# Substitutions in a minibinder against a bacterial VOC family protein

The target is a bacterial VOC family protein with the sequence: MLRGEVFNWEAEMDHTIVHFEIPTDDPERAQAFYKELFGWDIRKFGGASGGEGAGGSGGDGSSAASSGGGAEGGGDGGGGHEYWMVMTVPADEEGRPTRAGVNGGMMRRAMPEQTTVNYISVEGVDEFSRKVEKLGGSVVLPRQPVPGMGWFAYVKDTEGNVFGLWECDMSAA

The starting minibinder has the sequence: MKEFRKEVRRRMQAAQTEDEANEVHREAIDYVKSLNVPKLEDLIAVYYADRMYGFALMRIKRQQ

A model of the two together, with the target as the first chain:
């Protein structure tokens, strides 16, 4: 008997949303909204040094070391942008959800047209970009490297919605 | 926009601190806002800069 399970796609990978980015015009207002409505734990990146002995960190966004992020007085400047980790479910030390769910990020909106962007895990960004086009979508940014982590692309579905394809590959250069 | 993305990627990969990554991101967004190009092209450039920034922050944290 040869190997009978070589192409069992159901057993090897689900093409799920693995990350999302939410744009916001008012981070404190959005944080309060999602916390009150769903109990999401939204944390500014780099807010706490010393790690999170009690709390889990989301996805690839786990962080224990960073410059101190103080309280958000109105007009927190710093000159740079800010990033929030959006935890909808607990995550392990590697940032992976410990139960069904997806974690994401939140950033200030730079353009009014920005909307939530979902990122879907795939085995190959080039392969799935071709599938997108075959199915009536379009590729708006072809495969881009994230050195040491993987590859991504931005595509549109048949409805004009932009979303990301993500391929994990620790050898990406 | 190809040269823009190449430069953002290069600088984000070279960033060793959150302050450096913050500066790259701020400059990238300011540059995109100064351009007179089609709206979709600007939008994708912003999404790209945001995503590369998020990856850079994550890498910096893991290295420390």
């Amino acid at each position: 008997m040869l190997r009978g399970e070589v192409f069992n796609w159901e057993a090897e990978m689900d093409h799920t949303i693995v990350h999302f980015e939410i744009p916001t015009d008012d981070p404190e207002r959005a944080q309060a909204f999602y916390k009150e409505l769903f109990g999401w734990d939204i944390r500014k990146f780099g807010g706490a040094s010393g790690g999170e002995g009690a709390g889990g960190s989301g996805g690839d966004g786990s962080s224990a070391a960073s410059s101190g992020g103080g309280a958000e007085g109105g007009g927190d400047g710093g000159g740079g942008h800010e990033y929030w980790m959006v935890m909808t479910v607990p995550a392990d030390e590697e940032g992976r959800p410990t139960r069904a769910g997806v974690n994401g990020g939140m950033m200030r909106r730079a353009m009014p047209e920005q909307t939530t962007v979902n990122y879907i895990s795939v085995e190959g960004v080039d392969e799935f970009s071709r599938k997108v086009e075959k199915l009536g979508g379009s590729v708006v940014l072809p495969r881009q490297p994230v050195p040491g982590m993987g590859w991504f692309a931005y595509v549109k579905d048949t409805e004009g919605n932009v979303f990301g394809l993500w391929e994990c590959d620790m050898s990406a250069a | 926009m190809k040269e823009f993305r190449k430069e953002v990627r290069r600088r984000m990969q070279a960033a060793q601190t959150e302050d450096e990554a913050n500066e790259v991101h701020r400059e990238a967004i300011d540059y995109v806002k100064s351009l007179n190009v089609p709206k979709l092209e600007d939008l994708i450039a912003v999404y790209y800069a945001d995503r590369m920034y998020g990856f850079a922050l994550m890498r910096i944290k893991r290295q420390q």

All structures and binding outcomes described here are computed predictions, not measurements.

Design 1. R51Q/L57V alters helix 3 of the binder, where R51 forms a salt bridge with target E21, hydrogen-bonds to H19 and lies against Y119, while L57 touches target F45 and Y83. Relative to the starting design, the pair makes a poorer predicted binder, so the start remains the running best. Binder Q51 hydrogen-bonds to target Y119 but gives up H19 and E21, and V57 reaches only target F45. Losing the charge pair is a likely cause, though the smaller valine may contribute.

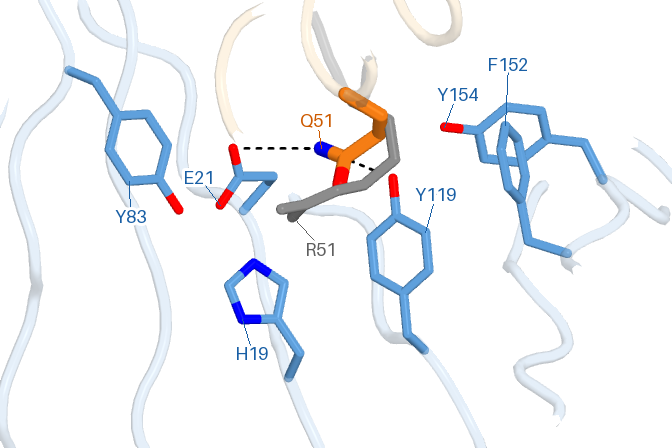
Binder substitution R51Q near target H19, E21 and Y119, with the old side chain in gray, the new one in orange and target residues in blue. Here and below, any dashes link polar atoms that lie close in one sampled model; the discussion ignores those that don't recur across predictions.

Design 2. R5I/Y48I/L57W replaces binder R5, which rests on target L141; Y48, on target Q144 and F152; and L57, on target F45 and Y83. Predicted affinity worsens sharply, and the substitutions are dropped. The binder can no longer be placed reliably, so its contacts cannot show which change is responsible.

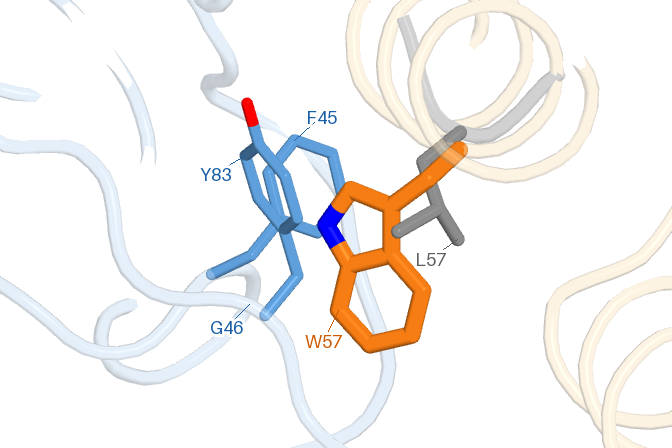
Binder L57W, superimposed on the earlier design's pose, beside target F45, G46 and Y83.

Design 3. R9P/K39M changes binder R9, which lies against target P145 and P147, and K39, which forms a salt bridge with target E113. The effect is to reduce predicted binding, and neither is kept. The binder shifts position, its P9 makes no lasting contact, and its M39 touches target E113 without pairing charges. Both proline strain in helix 1 and the missing salt bridge are plausible causes.

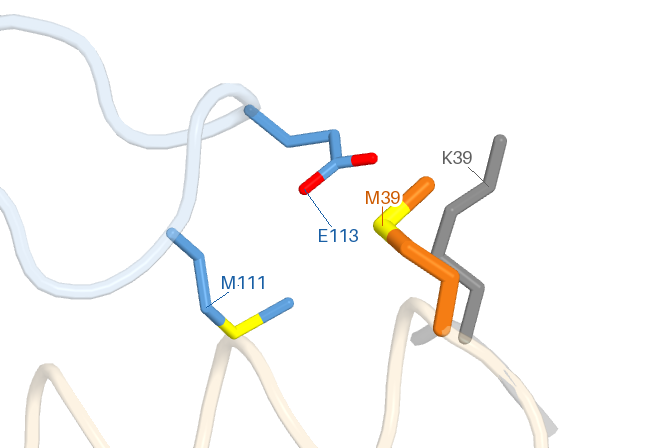
Binder K39M beside target M111 and E113.

Design 4. H25S/Y47R replaces binder H25, which touches target H81 and M107, and Y47, which sits among target Q114, V117, Y154 and V162. Introducing the pair lowers predicted affinity, and the start is retained. Binder R47 preserves the tyrosine's hydrogen bonds to target T115 and Y154 but loses Q114 and V162, while binder S25 trades its packing for a hydrogen bond to the target H81 backbone. This suggests that hydrogen bonds do not make up for the packing that the rings provide.

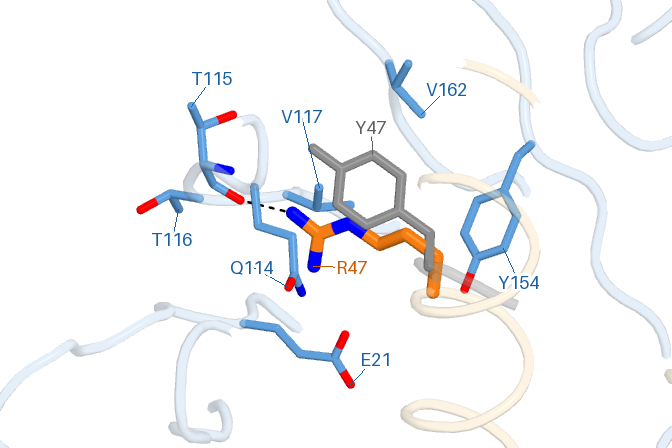
Binder Y47R among target Q114, T115, V117, Y154 and V162.

Design 5. R51P/G54Q removes the binder arginine that engages target H19, E21 and Y119, and enlarges a glycine that only grazes target Y83. Relative to the running best, the result is a far poorer predicted binder and is set aside. No dependable bound arrangement emerges. Proline cannot form the salt bridge and probably distorts helix 3, and the glutamine may add crowding.

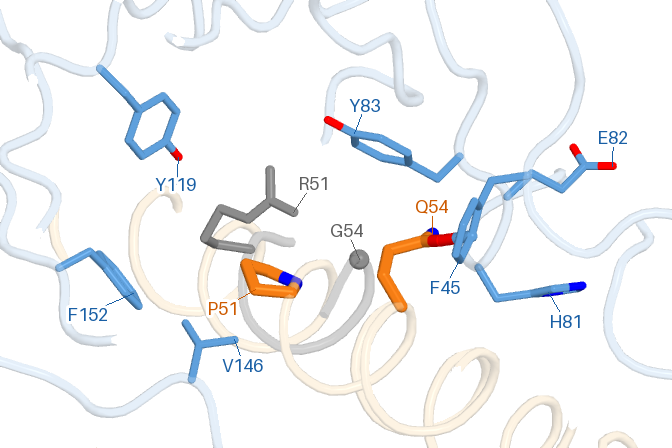
Binder R51P/G54Q with target Y83, Y119 and F152.

Design 6. R9L/Y53M changes binder R9, on target P145 and P147, and Y53, which touches target H81 and M107 and hydrogen-bonds to the H81 backbone. Predicted affinity improves, and this design becomes the running best. Binder L9 stays on target P147, while M53 only brushes target E82, Y83 and M107. Leucine may suit the nonpolar proline ring better than arginine does, but the sparser contacts do not explain the gain, and neither substitution is isolated.

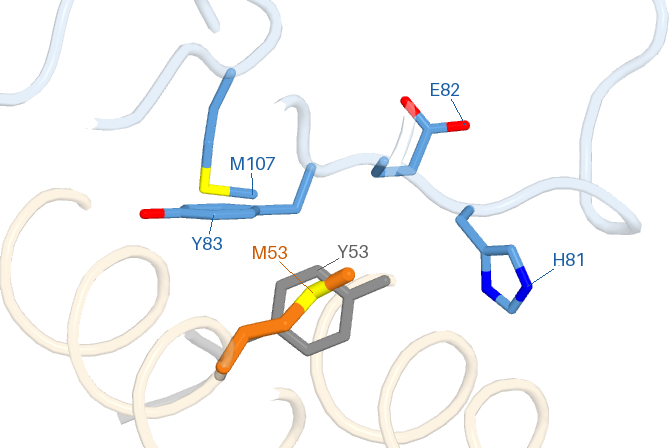
Binder Y53M near target H81, E82, Y83 and M107.

Design 7. R26V/V46I/L57N alters binder R26, which skims target G78 and G79; V46, on target A110, M111 and Q114; and L57, on target F45 and Y83. Together they boost predicted binding, and all are carried forward. Binder I46 lies on target A110 and M111, N57 keeps target F45, and V26 makes only glancing contact. Elsewhere, binder E18 gains a hydrogen bond to the target G46 backbone and M53 settles against target Y83, while H25 loses target M107. Isoleucine may fit its nonpolar patch better, although the credit cannot be divided.

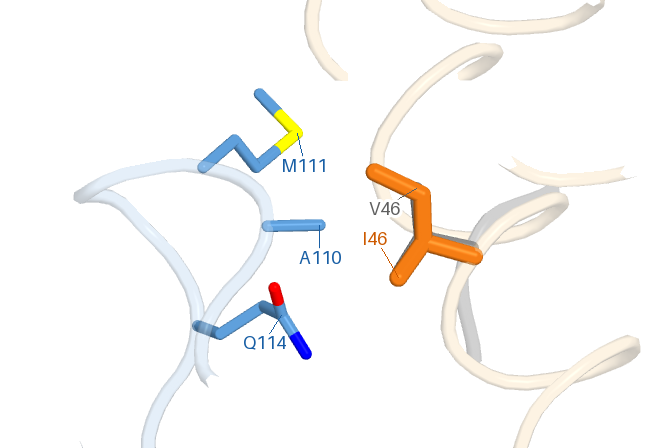
Binder V46I beside target A110, M111 and Q114.

Design 8. L43F/F55V enlarges binder L43, which meets target M111, E113 and Q114, and shrinks F55, which meets target V146, M149 and W166. Introducing them greatly lowers predicted affinity, and both are discarded. The binder has no well-defined placement. Valine is probably too small for the hydrophobic patch around target W166, and binder F43 may be too bulky for its site.

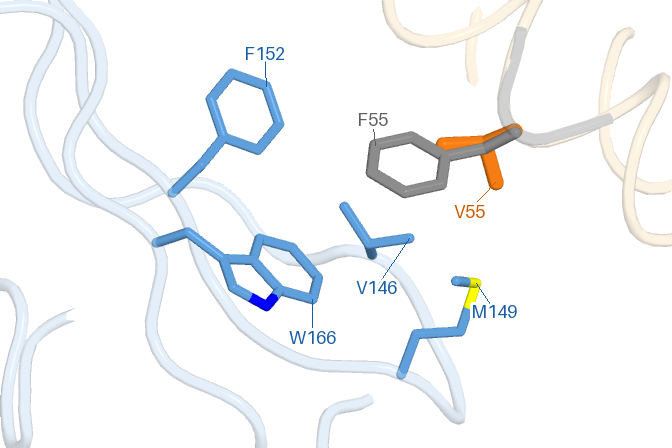
Binder F55V with target V146, M149, F152 and W166.

Design 9. Q13M/K33L/R62L replaces binder Q13, on target P147; K33, on target A110; and R62, which forms a salt bridge with target E94. Relative to the running best, the set gives a roughly equivalent predicted binder and is not adopted. Binder M13 still meets target P147, whereas L33 and L62 are left with faint contacts. The salt bridge near the binder's end appears to contribute little.

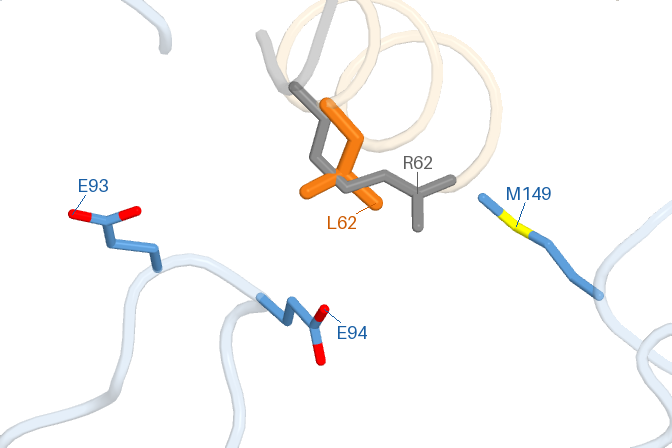
Binder R62L near target E93, E94 and M149.

Design 10. R5E/L9K changes binder helix 1, where R5 rests on target L141 and L9 on target P147. Computed affinity worsens severely, and the running best stands. No trustworthy model of the complex results. Since the start docks with a positive residue at binder position 9, the charge reversal at position 5 is the stronger suspect, though losing the leucine may also matter.

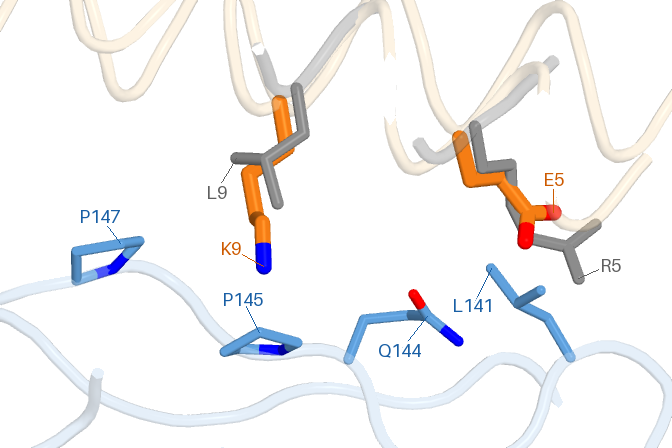
Binder R5E/L9K with target L141, Q144, P145 and P147.

Design 11. D42P/R51Y replaces binder D42, on target M111, and R51, the partner of target H19, E21 and Y119. The pair strongly reduces modelled binding and is rejected. Binder P42 still touches target M111, and Y51 lies among target H19, Y119, F152 and W166. Binder V26 and M52 also gain contact with target H81 and V146, respectively. The added packing apparently cannot offset the loss of arginine's salt bridge and hydrogen bond, a proline in helix 3, or both.

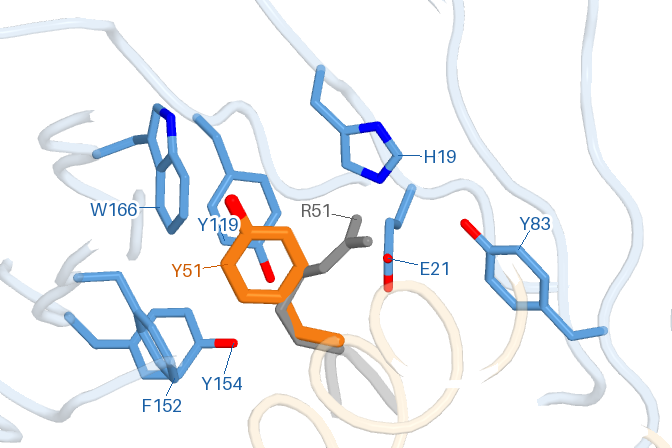
Binder R51Y among target H19, E21, Y119, F152 and W166.

Design 12. V26R/D42K restores the binder's original arginine where V26 skims target G79, G80 and H81, and reverses the charge of D42, on target M111. Introducing the pair raises predicted affinity, giving a new running best. Binder R26 lies against target H81, and K42 keeps target M111. Along binder helix 2, H25 gains a hydrogen bond to target H81, N22 meets target E82, and I29 meets target A110. Closer seating of this helix may explain the gain, and lysine may also suit a target loop that carries the acidic E113.

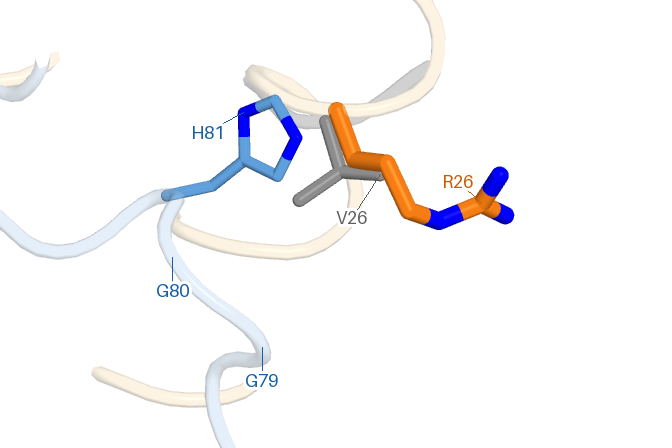
Binder V26R beside target G79, G80 and H81.

Design 13. K33R/K39R exchanges binder K33, which hydrogen-bonds to the target A110 backbone, and K39, which touches target M111 and pairs with E113. Relative to the running best, this makes an essentially equivalent predicted binder, so the lysines stay. The arginines reproduce the same contacts, suggesting that either long, positive side chain serves.

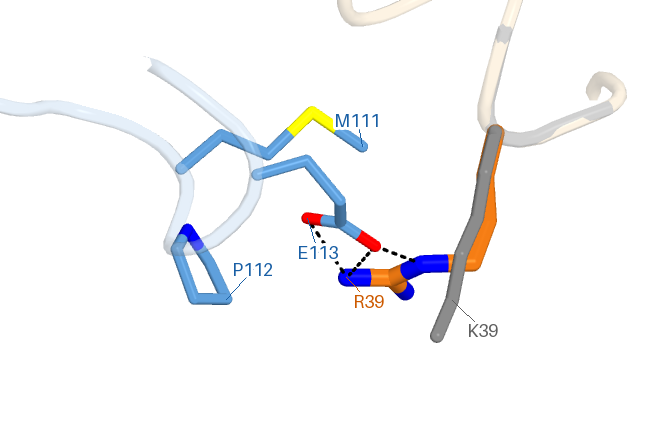
Binder K39R beside target M111, P112 and E113.

Design 14. I46D/R51Y/R62S alters binder I46, on target A110, M111 and Q114; R51, at target H19, E21 and Y119; and R62, which lightly touches target E93 and E94. Predicted affinity falls steeply, and none is kept. The binder's position on the target becomes uncertain. A charge against a largely nonpolar patch and the loss of the salt bridge to target E21 are likelier causes than the peripheral serine.

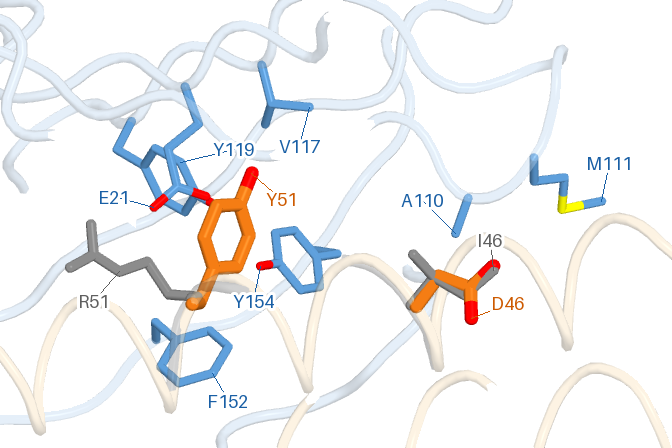
Binder I46D/R51Y, superimposed on the earlier design's pose, with target E21, A110, M111 and Y119.

Design 15. Q13M/R62D changes binder Q13, on target P147, and R62, at the fringe of target E93 and E94. The pair leaves predicted binding about as it was and is not carried forward. Binder M13 keeps target P147, D62 has no persistent partner, and N57 loses target Y83. Tolerance of a charge reversal supports a minor role for binder position 62.

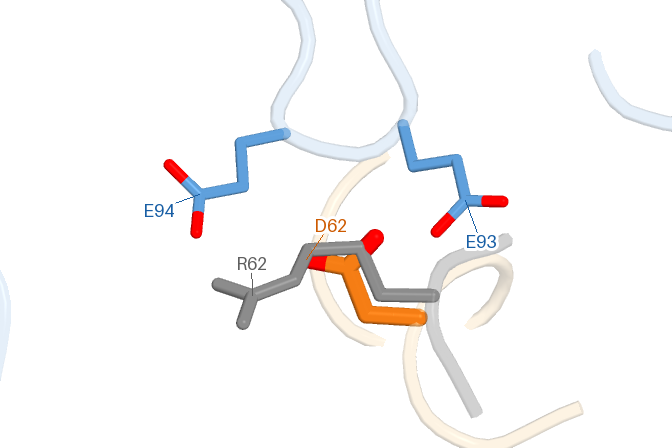
Binder R62D near target E93 and E94.

Design 16. D19R/K33M replaces binder D19, which has no stable contact with the target, and K33, which touches target A110 and hydrogen-bonds to its backbone. Introducing them keeps predicted affinity about level, and the running best is unchanged. Binder R19 likewise finds no partner, and M33 moves to target M111. The lost hydrogen bond seems either dispensable or balanced by the new packing.

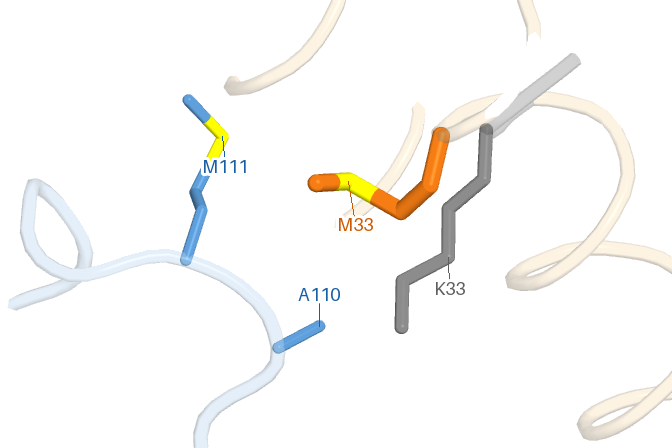
Binder K33M beside target A110 and M111.

Design 17. I46T/D50K alters binder I46, on target A110, M111 and Q114, and D50, which touches target M107 and hydrogen-bonds to Q114. Relative to the running best, the pair makes a poorer predicted binder and is dropped. Binder T46 keeps target A110 and M111 and hydrogen-bonds to Q114, while K50 retains only target M107. The binder shifts: its M58 reaches target V6, but its N22 leaves target H81 and E82, and its K33 leaves target A110. The longer, oppositely charged lysine or the less hydrophobic threonine may unseat helix 2.

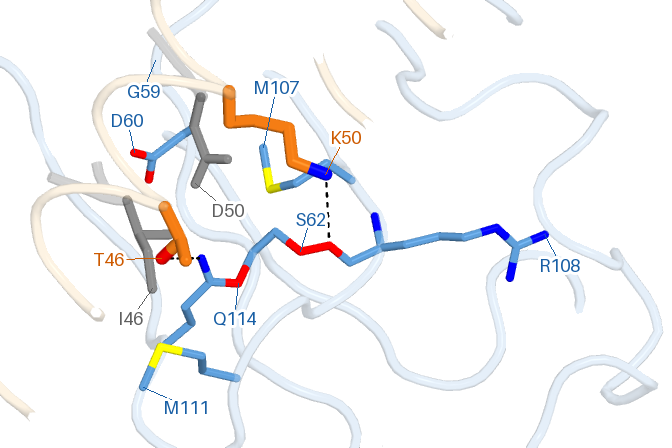
Binder I46T/D50K with target M107, R108, M111 and Q114.

The best design overall is design 12, which is predicted to bind far better than the start and differs from it by R9L/D42K/V46I/Y53M/L57N. Its sequence is: MKEFRKEVLRRMQAAQTEDEANEVHREAIDYVKSLNVPKLEKLIAIYYADRMMGFANMRIKRQQ

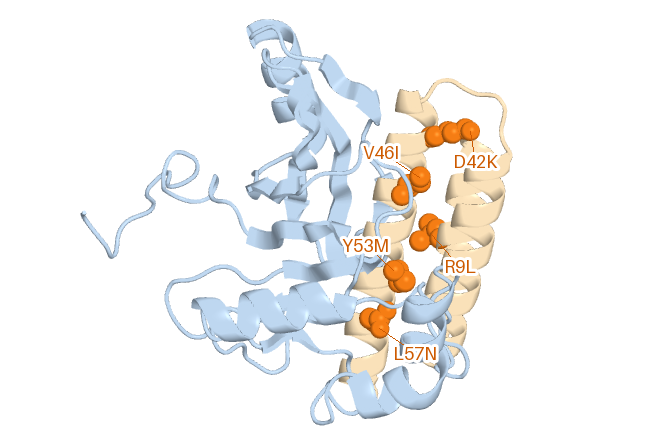
The whole final complex, with the target in pale blue, the binder in pale orange and the side chains that differ from the start as orange spheres.

The predictions favor a binder whose helix 3 carries most of the interface. The clearest preference is for arginine at position 51, paired with target E21 and hydrogen-bonded to H19; every design that replaces it fares worse, although always alongside other substitutions. Around it, the favored designs keep aromatic binder residues, Y47 against target V117, Y154 and V162, Y48 against target F152, and F55 against target V146, M149 and W166. Aliphatic binder L43 and I46 cover the target loop around M111, and I44, which is never varied, covers target V140 and L141. The best design also has positive residues at binder positions 39 and 42 along the loop bearing target E113, and D50 hydrogen-bonded to target Q114.

On the other binder helices, the predictions favor R5 on target L141, leucine at position 9 on target P147, and H25 and R26 against target H81. Binder positions 13, 19, 33 and 62 tolerate the changes that leave this core intact, and positions 53 and 57 accept methionine and asparagine. The predictions argue against prolines in the contacting helices, smaller or charged replacements for the central aromatics, polar residues at binder position 46, charge reversal at positions 5 and 50, and trading the salt bridge to target E21 for extra packing.